# Heavy and Light Chains on a CdiI-Type Immunity Protein: A Walk Along the Interface

Our target is the CdiI immunity protein domain-containing protein, with this sequence: MTVPTYSVADRFASWERLICRLEPGWDGDDFYPISAYDNDLDSRDALDQVMRALPEEANEGPLGQLLARLDTRFRAATVPDPELSLRPWVRPTTERPEEELGEWWKRKPVRVPWPE

The starting binder is an antibody Fv, heavy chain and light chain: VH: QVQLPESGPRLVKPSETLSLTCSVSGESITTRGAAWTWIRQHPGKGLEWIGNINSAGLTFYSPSLKTRLTISIDTSKNQFYLRLNSATAADTAVYYCARAELTLFDLFTIVILIDVWGQGTTVTVSS VL: DIVMTQSPLSLPVTPGEPASISCRSSQSLVDSNGNNYLDWYLQKPGQSPQLLIYLASNRASGVPDRFSGSGSGTYFTLKISRVEAEDVGVYYCMQNREFPFTFGQGTKVEIK

Structure prediction before any mutation:
């Protein structure tokens, strides 16, 4: 896995932008295929890896609190998908057992942001 | 104080596996925020970053070495390891283990500080 | 890989005088927040490297204030305001903007 080093600002911005696409009131008009959604979930995987590498107090501090707030918004815009119904189009680049996957892989948008 | 002695064979034959151990003392190898790192210094030349492993088992490898390289950790012995398969003369170097500390500089900026280095061990790849 | 190029490669100095070392990167080391992912290390004779400067301009713990770093983007400078005998050794810049981390070729500072 090739991971950009330690600037997380871009990954937070990407995660927030995905969440905005899933929420009511999104008014963007750019092309957003299902493969872009897949890439945005891979980006959240990368962010998860960085957060796990940091000292535990990072999760209790402003960075971890911001991520928790964003994750709460993602959960509110999605529903559980234990059957992984978006496969094969949405899957992590590196396969892992289901119990090792981040929750974002096991949920699907209430309102799909990609063309049918 | 954190100390990082390297150990392993000083002479490796071509095509064999180069194997080194870093014994960590003064700190648990499971400390979050630490990335346990290998760096080498070629004769008469500069430093080359090899790769690291963190407490969650996540590894990052130099692309030029990735196909031959394994870095692993043994928490019960408080050690981490370097294995480099198919050694060649180009692998002759002083090998350092090091601790890289990850910490927040500001809200979105994570610094990595390679702040503790072992004393280095010379490995020669020669017949 | 990002290539790091140091200048000069050899720097004879007189104690008490200033010294300056430059480092260029083949790609920008600045992120969208303005942070420059460039560190400086010193390897004294017979010793392992030690960290001097991180994020281009921040001194590591215990590093004397005669050491200062500056620069942004692709060009960086380490300065020693008054060189002391204990400052001899090889100075390396290193980028950690992206993997693999890469070092400059080193600048040997010696008394003369």
């Amino acid at each position: 896995m090739t991971v950009p080093t330690y600037s997380v600002a871009d990954r937070f911005a990407s995660w927030e932008r995905l969440i905005c696409r899933l929420e009511p009131g999104w008014d963007g008009d750019d092309f957003y295929p299902i493969s872009a959604y897949d890439n945005d979930l891979d980006s959240r995987d990368a962010l998860d890896q960085v957060m796990r590498a940091l000292p535990e107090e990072a999760n209790e501090g402003p960075l971890g609190q911001l991520l928790a707030r964003l994750d709460t918004r993602f959960r509110a815009a999605t529903v559980p998908d234990p059957e992984l119904s978006l496969r094969p189009w949405v899957r992590p680049t590196t396969e892992r057992p289901e119990e090792e996957l981040g929750e974002w892989w096991k949920r699907k948008p209430v309102r799909v942001p990609w063309p049918e | 104080q954190v100390q990082l002695p390297e150990s392993g064979p000083r002479l490796v034959k071509p095509s064999e596996t180069l194997s080194l151990t870093c014994s960590v003392s003064g700190e648990s190898i499971t400390t979050r925020g630490a990335a346990w790192t290998w760096i080498r210094q070629h004769p008469g030349k500069g430093l080359e970053w090899i790769g690291n492993i963190n407490s969650a088992g996540l590894t990052f490898y130099s692309p030029s070495l990735k196909t031959r390289l394994t870095i692993s950790i043994d928490t019960s012995k408080n050690q981490f390891y370097l294995r480099l398969n198919s050694a060649t003369a180009a692998d002759t170097a002083v090998y350092y283990c090091a601790r890289a500390e990850l910490t927040l500089f500001d809200l979105f900026t994570i610094v990595i500080l390679i702040d503790v280095w072992g004393q280095g061990t010379t490995v020669t790849v020669s017949s | 890989d990002i290539v790091m190029t140091q200048s000069p490669l050899s720097l004879p100095v007189t104690p008490g005088e200033p010294a300056s070392i430059s480092c260029r990167s083949s790609q920008s080391l600045v992120d969208s927040n303005g942070n420059n992912y460039l560190d400086w290390y010193l390897q004294k004779p017979g010793q392992s490297p030690q960290l001097l400067i991180y994020l281009a301009s921040n001194r590591a713990s215990g590093v004397p204030d005669r050491f200062s770093g500056s620069g942004s983007g692709t060009y960086f400078t380490l300065k020693i305001s008054r060189v002391e005998a204990e400052d001899v050794g090889v100075y390396y810049c290193m980028q950690n903007r992206e993997f693999p981390f890469t070092f400059g070729q080193g600048t040997k500072v010696e008394i003369k």

Everything that follows, structures and outcomes alike, was computed by a structure prediction model, and no experiment has tested it.

## CDR-H1 and the CDR-H3 loop

Trial 1 was a single substitution, heavy-chain R32T, counting residues straight along each chain as shown. Arg32 sits in CDR-H1. Its side chain hydrogen-bonded to the backbone of the target's Met51 and Leu54 and lay against the target's Glu56. Threonine is polar too, but much shorter and uncharged. What would you guess?

The substitution was predicted to be harmless: it came out about level with the starting design, which stayed the best design so far. Thr32 kept only glancing contact with the target's Pro55 and Glu56. The lost hydrogen bonds were apparently not decisive in this pose, though the contacts don't tell us what made up for them.

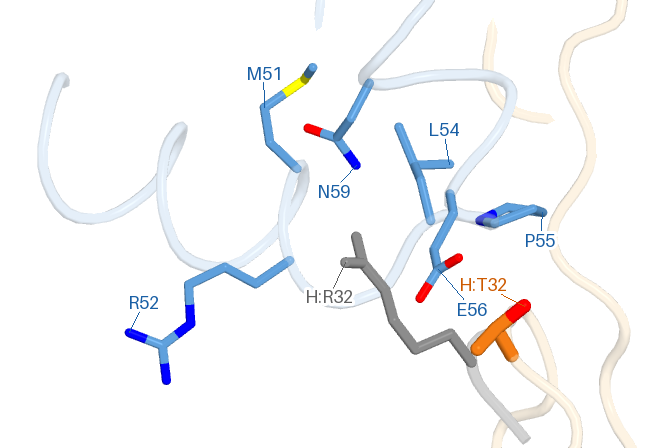
Close-up of heavy-chain R32T, with the old side chain in gray, the new one in orange, and target residues Met51, Arg52, Leu54, Pro55, Glu56 and Asn59 in blue. These views use one predicted model apiece and draw its polar contacts as dashes; some don't hold up in repeat predictions, and the text doesn't count them.

Trial 2 went back to the starting design and made heavy-chain I110F, in CDR-H3. Ile110 shared a backbone-to-backbone hydrogen bond with the target's Tyr6, and its side chain nestled against the target's Tyr6, Val8 and Leu54. Both residues are greasy; phenylalanine is larger and flat.

By the model, this version was less likely to bind, so the starting design stayed in place. No dependable pose came back, so there were no new contacts to read. A likely reason is size: a bulky ring may not fit where the slimmer isoleucine did.

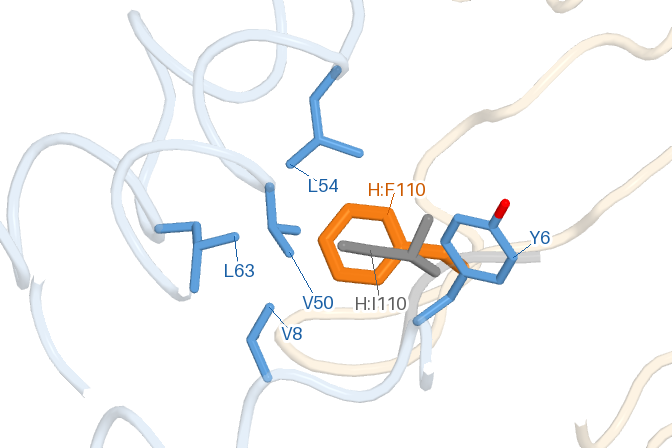
Close-up of heavy-chain I110F, with target residues Tyr6, Val8, Val50, Leu54 and Leu63.

Trial 3 combined three substitutions on the starting design: heavy-chain N52S/F108L and light-chain S32A. Heavy-chain Asn52, in CDR-H2, only grazed the target's Tyr6. Heavy-chain Phe108, in CDR-H3, did far more: it paired backbone to backbone with the target's Val8 and pressed its ring among Val8, Ala9, Phe12, Leu63 and Leu66. Light-chain Ser32, in CDR-L1, hydrogen-bonded to the target's Asp10.

The combination underperformed in silico, and the starting design remained the best. Again the model settled on no trustworthy pose. Leucine fills less space than phenylalanine and alanine cannot replace serine's hydrogen bond, so either change could have hurt, but the trial cannot separate them.

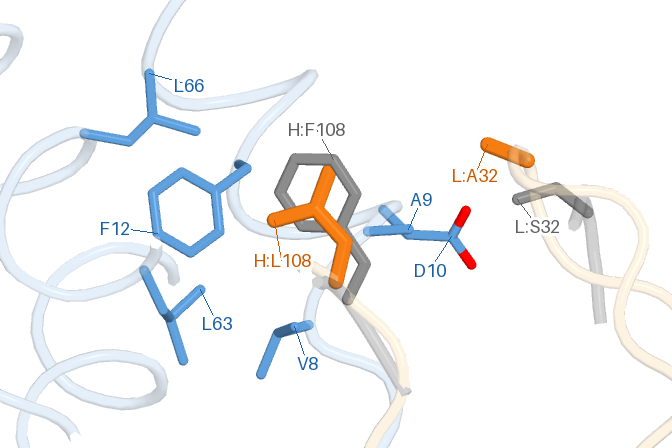
Close-up of heavy-chain F108L and light-chain S32A, with target residues Val8, Ala9, Asp10, Phe12, Leu63 and Leu66.

## CDR-H2, the light-chain loops and Phe108

Trial 4, also on the starting design, joined heavy-chain N54F/F60N with light-chain R97Y. The two heavy-chain residues belong to CDR-H2: Asn54 just reached the target's Ala53, and Phe60 had no steady contact with the target. Light-chain Arg97, in CDR-L3, made slight contact with the target's Thr5.

This trio was predicted to bind better, and it became the best design so far. Light-chain Tyr97 now lay along the target's Thr2, Val3 and Pro4. Its side chain hydrogen-bonded to the backbone of Thr2, and its own backbone hydrogen-bonded to Thr5. Heavy-chain Phe54 rested on Ala53, while Asn60 only brushed Tyr6. Tyrosine can offer both a ring and a hydroxyl to this mostly uncharged stretch, which may have helped, but the credit belongs to the three together.

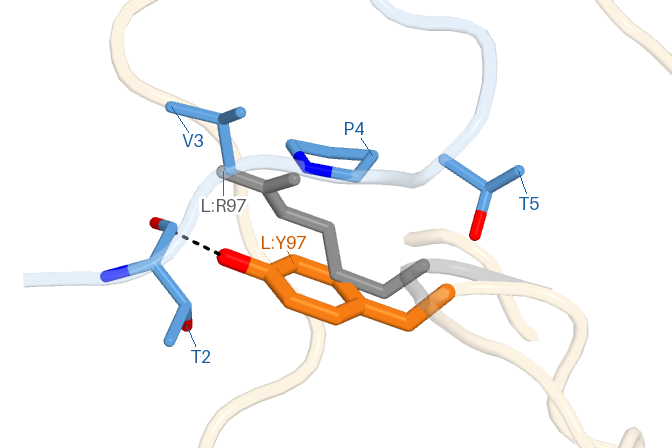
Close-up of light-chain R97Y, with target residues Thr2, Val3, Pro4 and Thr5.

Trial 5 took that design and made light-chain Y37F. Tyr37, in CDR-L1, was by then set against the target's Pro4. The substitution removes one hydroxyl and leaves the ring.

It was predicted to be harmless, with no real difference either way, so Tyr37 was kept. Phe37 held the same contact with Pro4. Since the hydroxyl had no recorded partner on the target in this pose, its loss plausibly cost little.

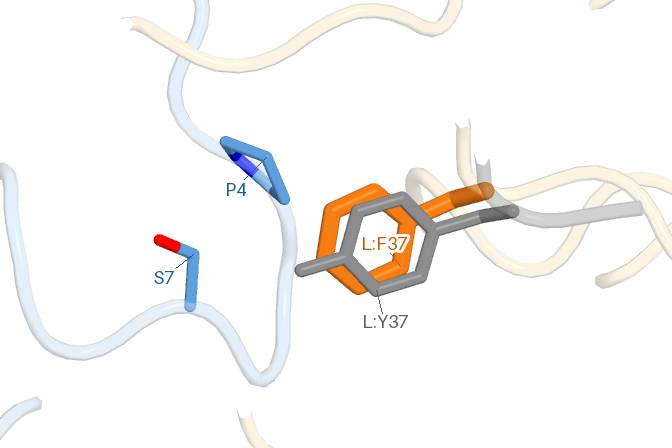
Close-up of light-chain Y37F, with target residues Pro4 and Ser7.

Trial 6 returned to heavy-chain position 108, this time with F108W alone. Phe108 still sat among the target's Val8, Ala9, Phe12, Leu63 and Leu66. Tryptophan is also aromatic, but bigger.

The model saw little to choose between the two, and the best design so far kept its phenylalanine. Trp108 touched Ala9, Phe12, Leu63 and Leu66, giving up only Val8. A large aromatic side chain seems to suit this greasy pocket, with some latitude in its size.

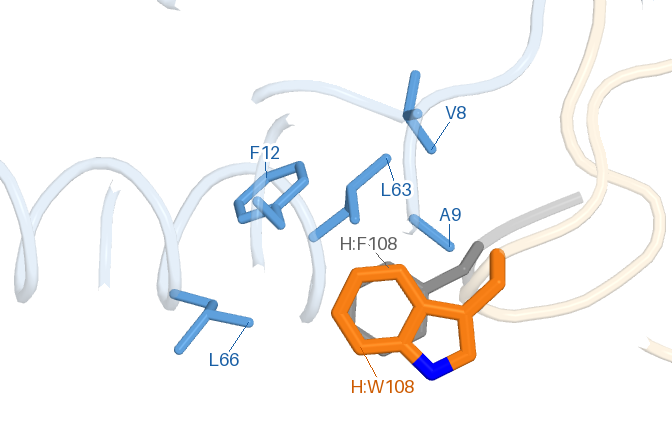
Close-up of heavy-chain F108W, with target residues Val8, Ala9, Phe12, Leu63 and Leu66.

## Around heavy-chain Arg32

Trial 7 put heavy-chain R32I/F108W together with light-chain Y37V. In the best design so far, Arg32 was busier than at the start. Its side chain hydrogen-bonded to the backbone of the target's Met51, Arg52 and Leu54, leaned on Pro55 and Glu56, and formed a salt bridge with Glu56. Phe108 and light-chain Tyr37 had the contacts just described.

The triple was predicted to bind far worse, and was not carried forward. No reliable pose emerged. F108W had been harmless alone, so suspicion falls on R32I, which removes a charge, on Y37V, which removes a ring, or on the combination.

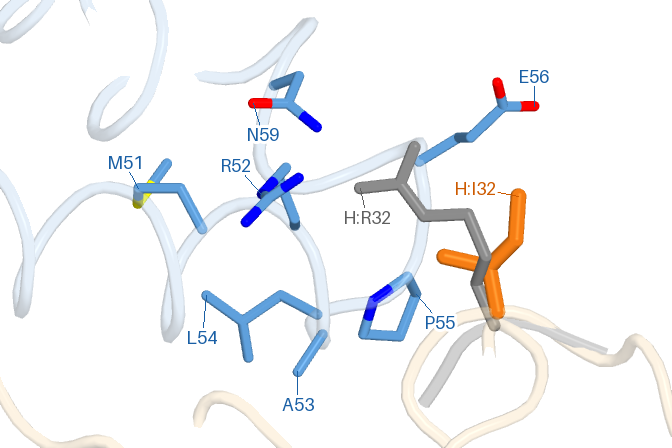
Close-up of heavy-chain R32I, the variant laid onto the earlier design's pose, with target residues Met51, Arg52, Ala53, Leu54, Pro55, Glu56 and Asn59.

Trial 8 isolated the position with heavy-chain R32Y on the same best design. The arginine's contacts were those of trial 7. Tyrosine is large and can hydrogen-bond, but carries no positive charge.

This was predicted to be very harmful, and Arg32 stayed. The model offered no pose worth reading. The probable loss is the salt bridge to the target's Glu56, which an uncharged tyrosine cannot form.

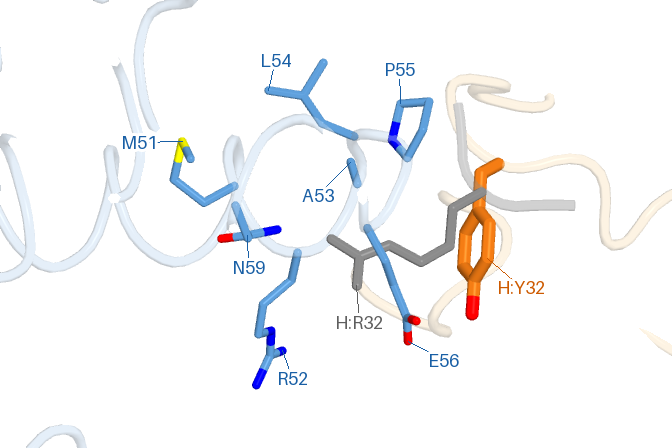
Close-up of heavy-chain R32Y, with target residues Met51, Arg52, Ala53, Leu54, Pro55, Glu56 and Asn59.

Trial 9 made heavy-chain R32M, again from the same design and the same arginine contacts. Methionine is long and flexible, like arginine, but has neither its charge nor its hydrogen-bonding groups.

It fell far behind in silico, so the best design so far was unchanged. Once more there was no pose to rely on. Length alone evidently did not stand in for charge. Threonine's easy passage in trial 1 need not conflict with this, because the salt bridge was absent from the starting pose.

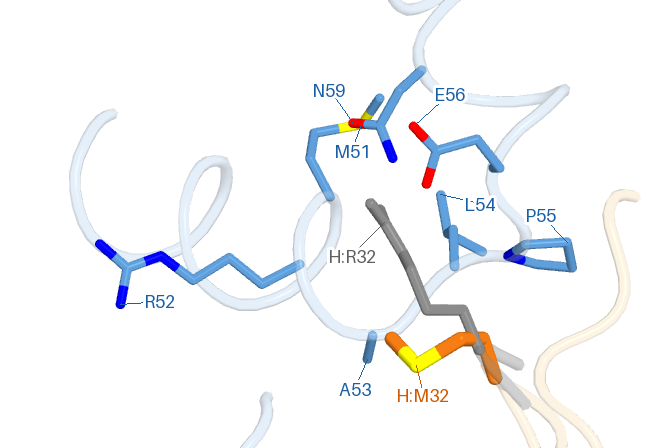
Close-up of heavy-chain R32M, with target residues Met51, Arg52, Ala53, Leu54, Pro55, Glu56 and Asn59.

## CDR-H3 Leu102 and CDR-H1 Gly33

Trial 10 was heavy-chain L102V. Leu102, in CDR-H3, touched the target's Tyr6, Ala53 and Leu54. Valine is also greasy, but slightly smaller.

This small trim was predicted to be very helpful, and it became the best design so far. Val102 kept Ala53 and Leu54 but let go of Tyr6, and the whole pose shifted. Heavy-chain Phe54 reached the target's Val3, Leu58 met Gln49 and Ile110 met Val50, while Arg32 lost its hydrogen bonds to the backbone. The contacts at position 102 do not explain so large a gain; perhaps the smaller side chain let the chains settle differently.

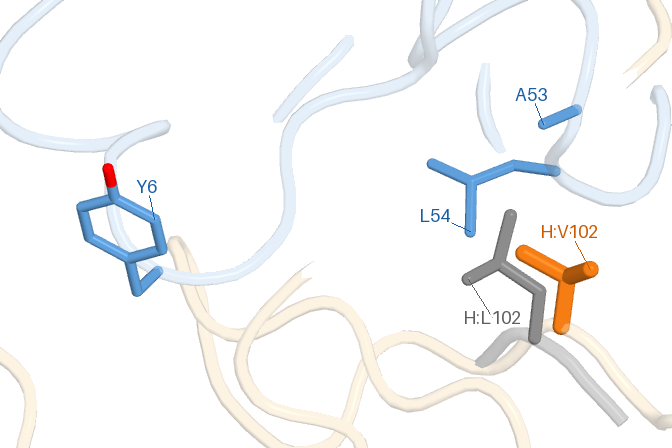
Close-up of heavy-chain L102V, with target residues Tyr6, Ala53 and Leu54.

Trial 11 built on that design with heavy-chain G33M and light-chain S32D/N96S. Heavy-chain Gly33, in CDR-H1, shared a backbone-to-backbone hydrogen bond with the target's Ala53. Light-chain Ser32 lightly met Ala9 and Asp10, and light-chain Asn96, in CDR-L3, lightly met Thr5.

The set was predicted to bind far worse and was left behind, with no pose the model could stand by. Methionine puts a long side chain where glycine had none, so crowding is one plausible cause. The three changes were never separated, though.

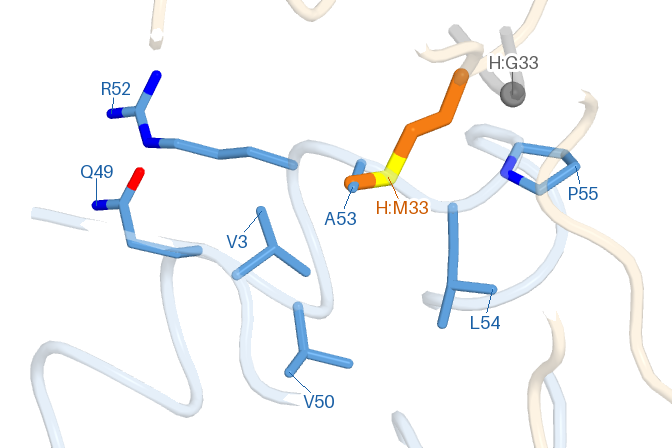
Close-up of heavy-chain G33M, the variant laid onto the earlier design's pose, with target residues Val3, Gln49, Val50, Arg52, Ala53, Leu54 and Pro55.

## CDR-L3 over the target's first residues

Trial 12 combined heavy-chain L107I with light-chain Y97R/F99Y. Heavy-chain Leu107, in CDR-H3, lay against the target's Pro62 and Leu63. Since the shift, light-chain Tyr97 had hydrogen-bonded through its backbone to Thr5 and rested on Tyr6. Light-chain Phe99 just reached Val3.

The combination underperformed in silico, and the design from trial 10 stayed the best. Ile107 kept only Pro62. Arg97 held the same contacts as Tyr97, and Tyr99 gained several: it touched Thr2 and Thr5 and hydrogen-bonded to the backbone of Val3. On contacts alone, the poorer result is unexplained.

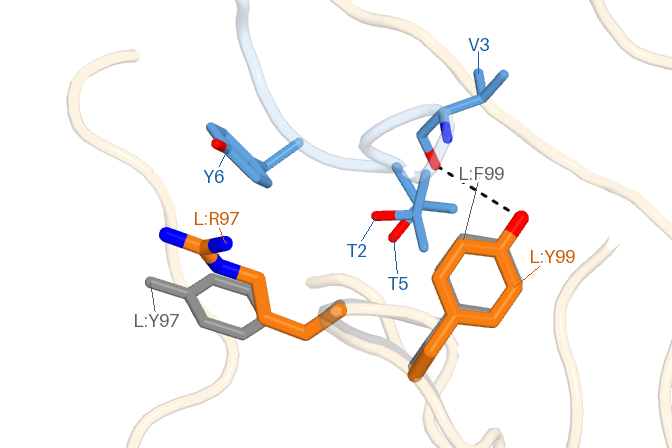
Close-up of light-chain Y97R and F99Y, with target residues Thr2, Val3, Thr5 and Tyr6.

Trial 13 tested light-chain F99Y by itself on that same design. Phe99 still had only its faint contact with the target's Val3, and the substitution adds a hydroxyl to the ring.

This time the model judged binding more likely, and F99Y was carried forward. Tyr99 settled against Thr2. Elsewhere, heavy-chain Leu104 gained Leu54, while light-chain Tyr37 lost a hydrogen bond to the backbone of Thr5. Tyrosine's mix of ring and polar group may simply suit this edge better than plain phenylalanine.

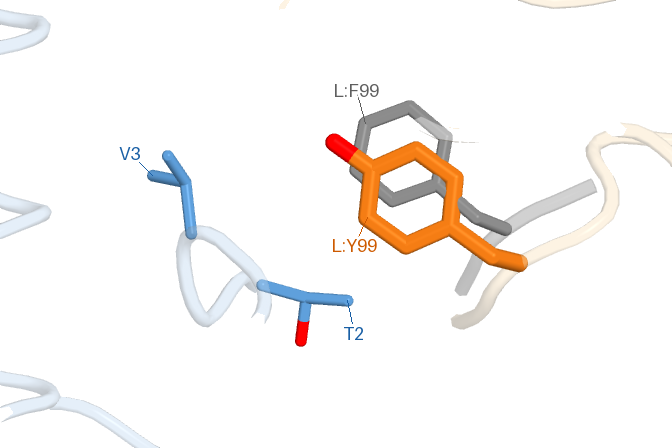
Close-up of light-chain F99Y, with target residues Thr2 and Val3.

## CDR-H3, CDR-L1 and the outer positions

Trial 14 made heavy-chain T103S/L107I and light-chain D31N. Heavy-chain Thr103 skimmed the target's Leu54, Leu107 sat on Pro62 and Leu63, and light-chain Asp31, in CDR-L1, lay against Tyr6.

The trio outperformed its parent in silico and became the best design so far. Ile107 now touched Leu66 as well as Pro62 and Leu63. Ser103 and Asn31 kept their predecessors' contacts, and light-chain Tyr37 regained its hydrogen bond to Thr5's backbone. The wider greasy contact at 107 may have helped, but credit is shared.

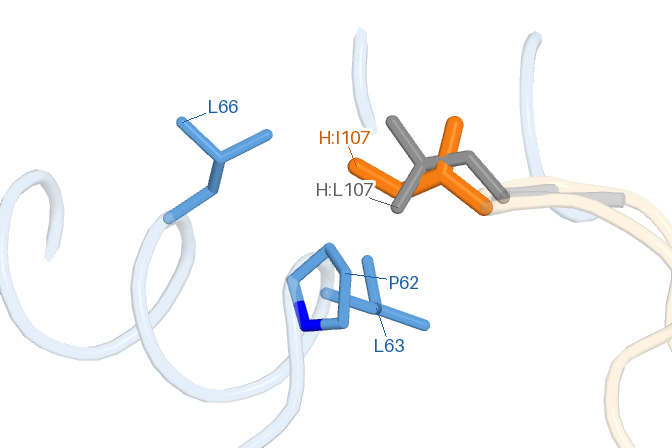
Close-up of heavy-chain L107I, with target residues Pro62, Leu63 and Leu66.

Trial 15 was heavy-chain A56D, in CDR-H2. Ala56 had no steady contact with the target. Aspartate brings a negative charge, and the target's Arg52 is close by.

The change was predicted to be harmful, so Ala56 stayed. Yet Asp56 did form a salt bridge with Arg52. Light-chain Phe101 lost Thr5, while Glu98 gained Tyr6. Perhaps the new charge cost more in lost water than the salt bridge repaid.

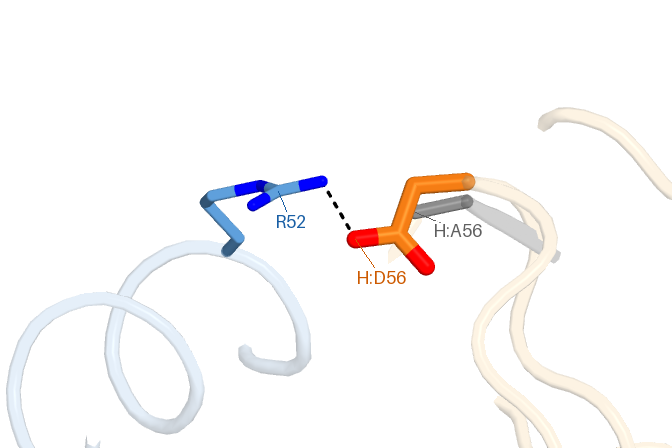
Close-up of heavy-chain A56D, with target residue Arg52.

Trial 16 was light-chain Y97H. Tyr97 was still hydrogen-bonding through its backbone to the target's Thr5 and resting on Tyr6.

It was predicted to be neutral, and tyrosine was retained. His97 reproduced both contacts, which fits: the hydrogen bond comes from the backbone, and histidine is also a flat ring.

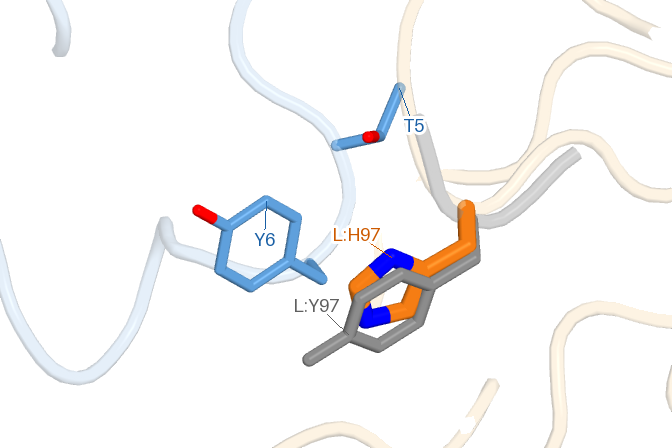
Close-up of light-chain Y97H, with target residues Thr5 and Tyr6.

The overall best was therefore the design from trial 14, predicted to bind far better than the start. It carries heavy-chain N54F/F60N/L102V/T103S/L107I and light-chain D31N/R97Y/F99Y: VH: QVQLPESGPRLVKPSETLSLTCSVSGESITTRGAAWTWIRQHPGKGLEWIGNIFSAGLTNYSPSLKTRLTISIDTSKNQFYLRLNSATAADTAVYYCARAEVSLFDIFTIVILIDVWGQGTTVTVSS VL: DIVMTQSPLSLPVTPGEPASISCRSSQSLVNSNGNNYLDWYLQKPGQSPQLLIYLASNRASGVPDRFSGSGSGTYFTLKISRVEAEDVGVYYCMQNYEYPFTFGQGTKVEIK

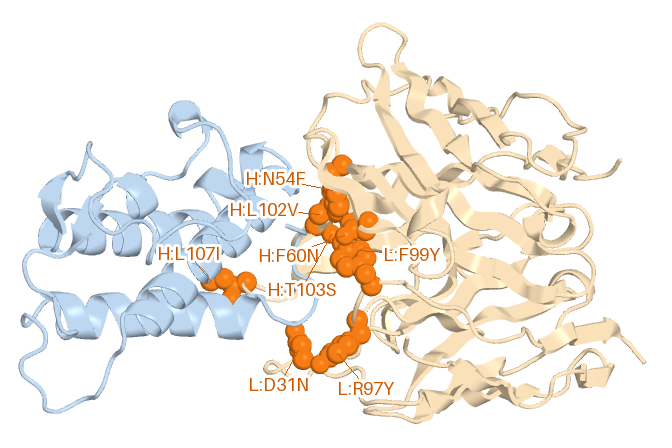
The whole final complex, with the target in pale blue, the binder in pale orange, and the side chains that differ from the start as orange spheres.

## What this target wants from a binder

The predictions favor a greasy CDR-H3. At heavy-chain 108, a large aromatic side chain suits the pocket formed by the target's Val8, Ala9, Phe12 and Leu63; phenylalanine and tryptophan scored alike, and leucine appeared only in a losing combination. At 110, keep isoleucine rather than phenylalanine. At 102, valine is strongly preferred to leucine. At 107, isoleucine works against Pro62, Leu63 and Leu66, though it appeared in both a losing and a winning set.

Around the target's Arg52 to Glu56, keep heavy-chain Arg32. Tyrosine and methionine were each far worse there, although threonine passed in the starting design and none was retested after the pose shifted. Leave Gly33 small, with the caution that methionine was tried only in company. Phe54 is a reasonable choice beside Val3 and Ala53, but its own share of the gain is unknown. At 56, avoid aspartate, even with an arginine within reach.

Over the target's Thr2 to Tyr6, the light chain does best with rings that also carry polar groups. Tyr99 has the clearest support. At 97, tyrosine and histidine look interchangeable, while arginine is doubtful: it was replaced in one winning set and introduced in one losing set. At 37, keep an aromatic; phenylalanine matched tyrosine in an earlier pose, before the hydroxyl's hydrogen bond to Thr5 appeared.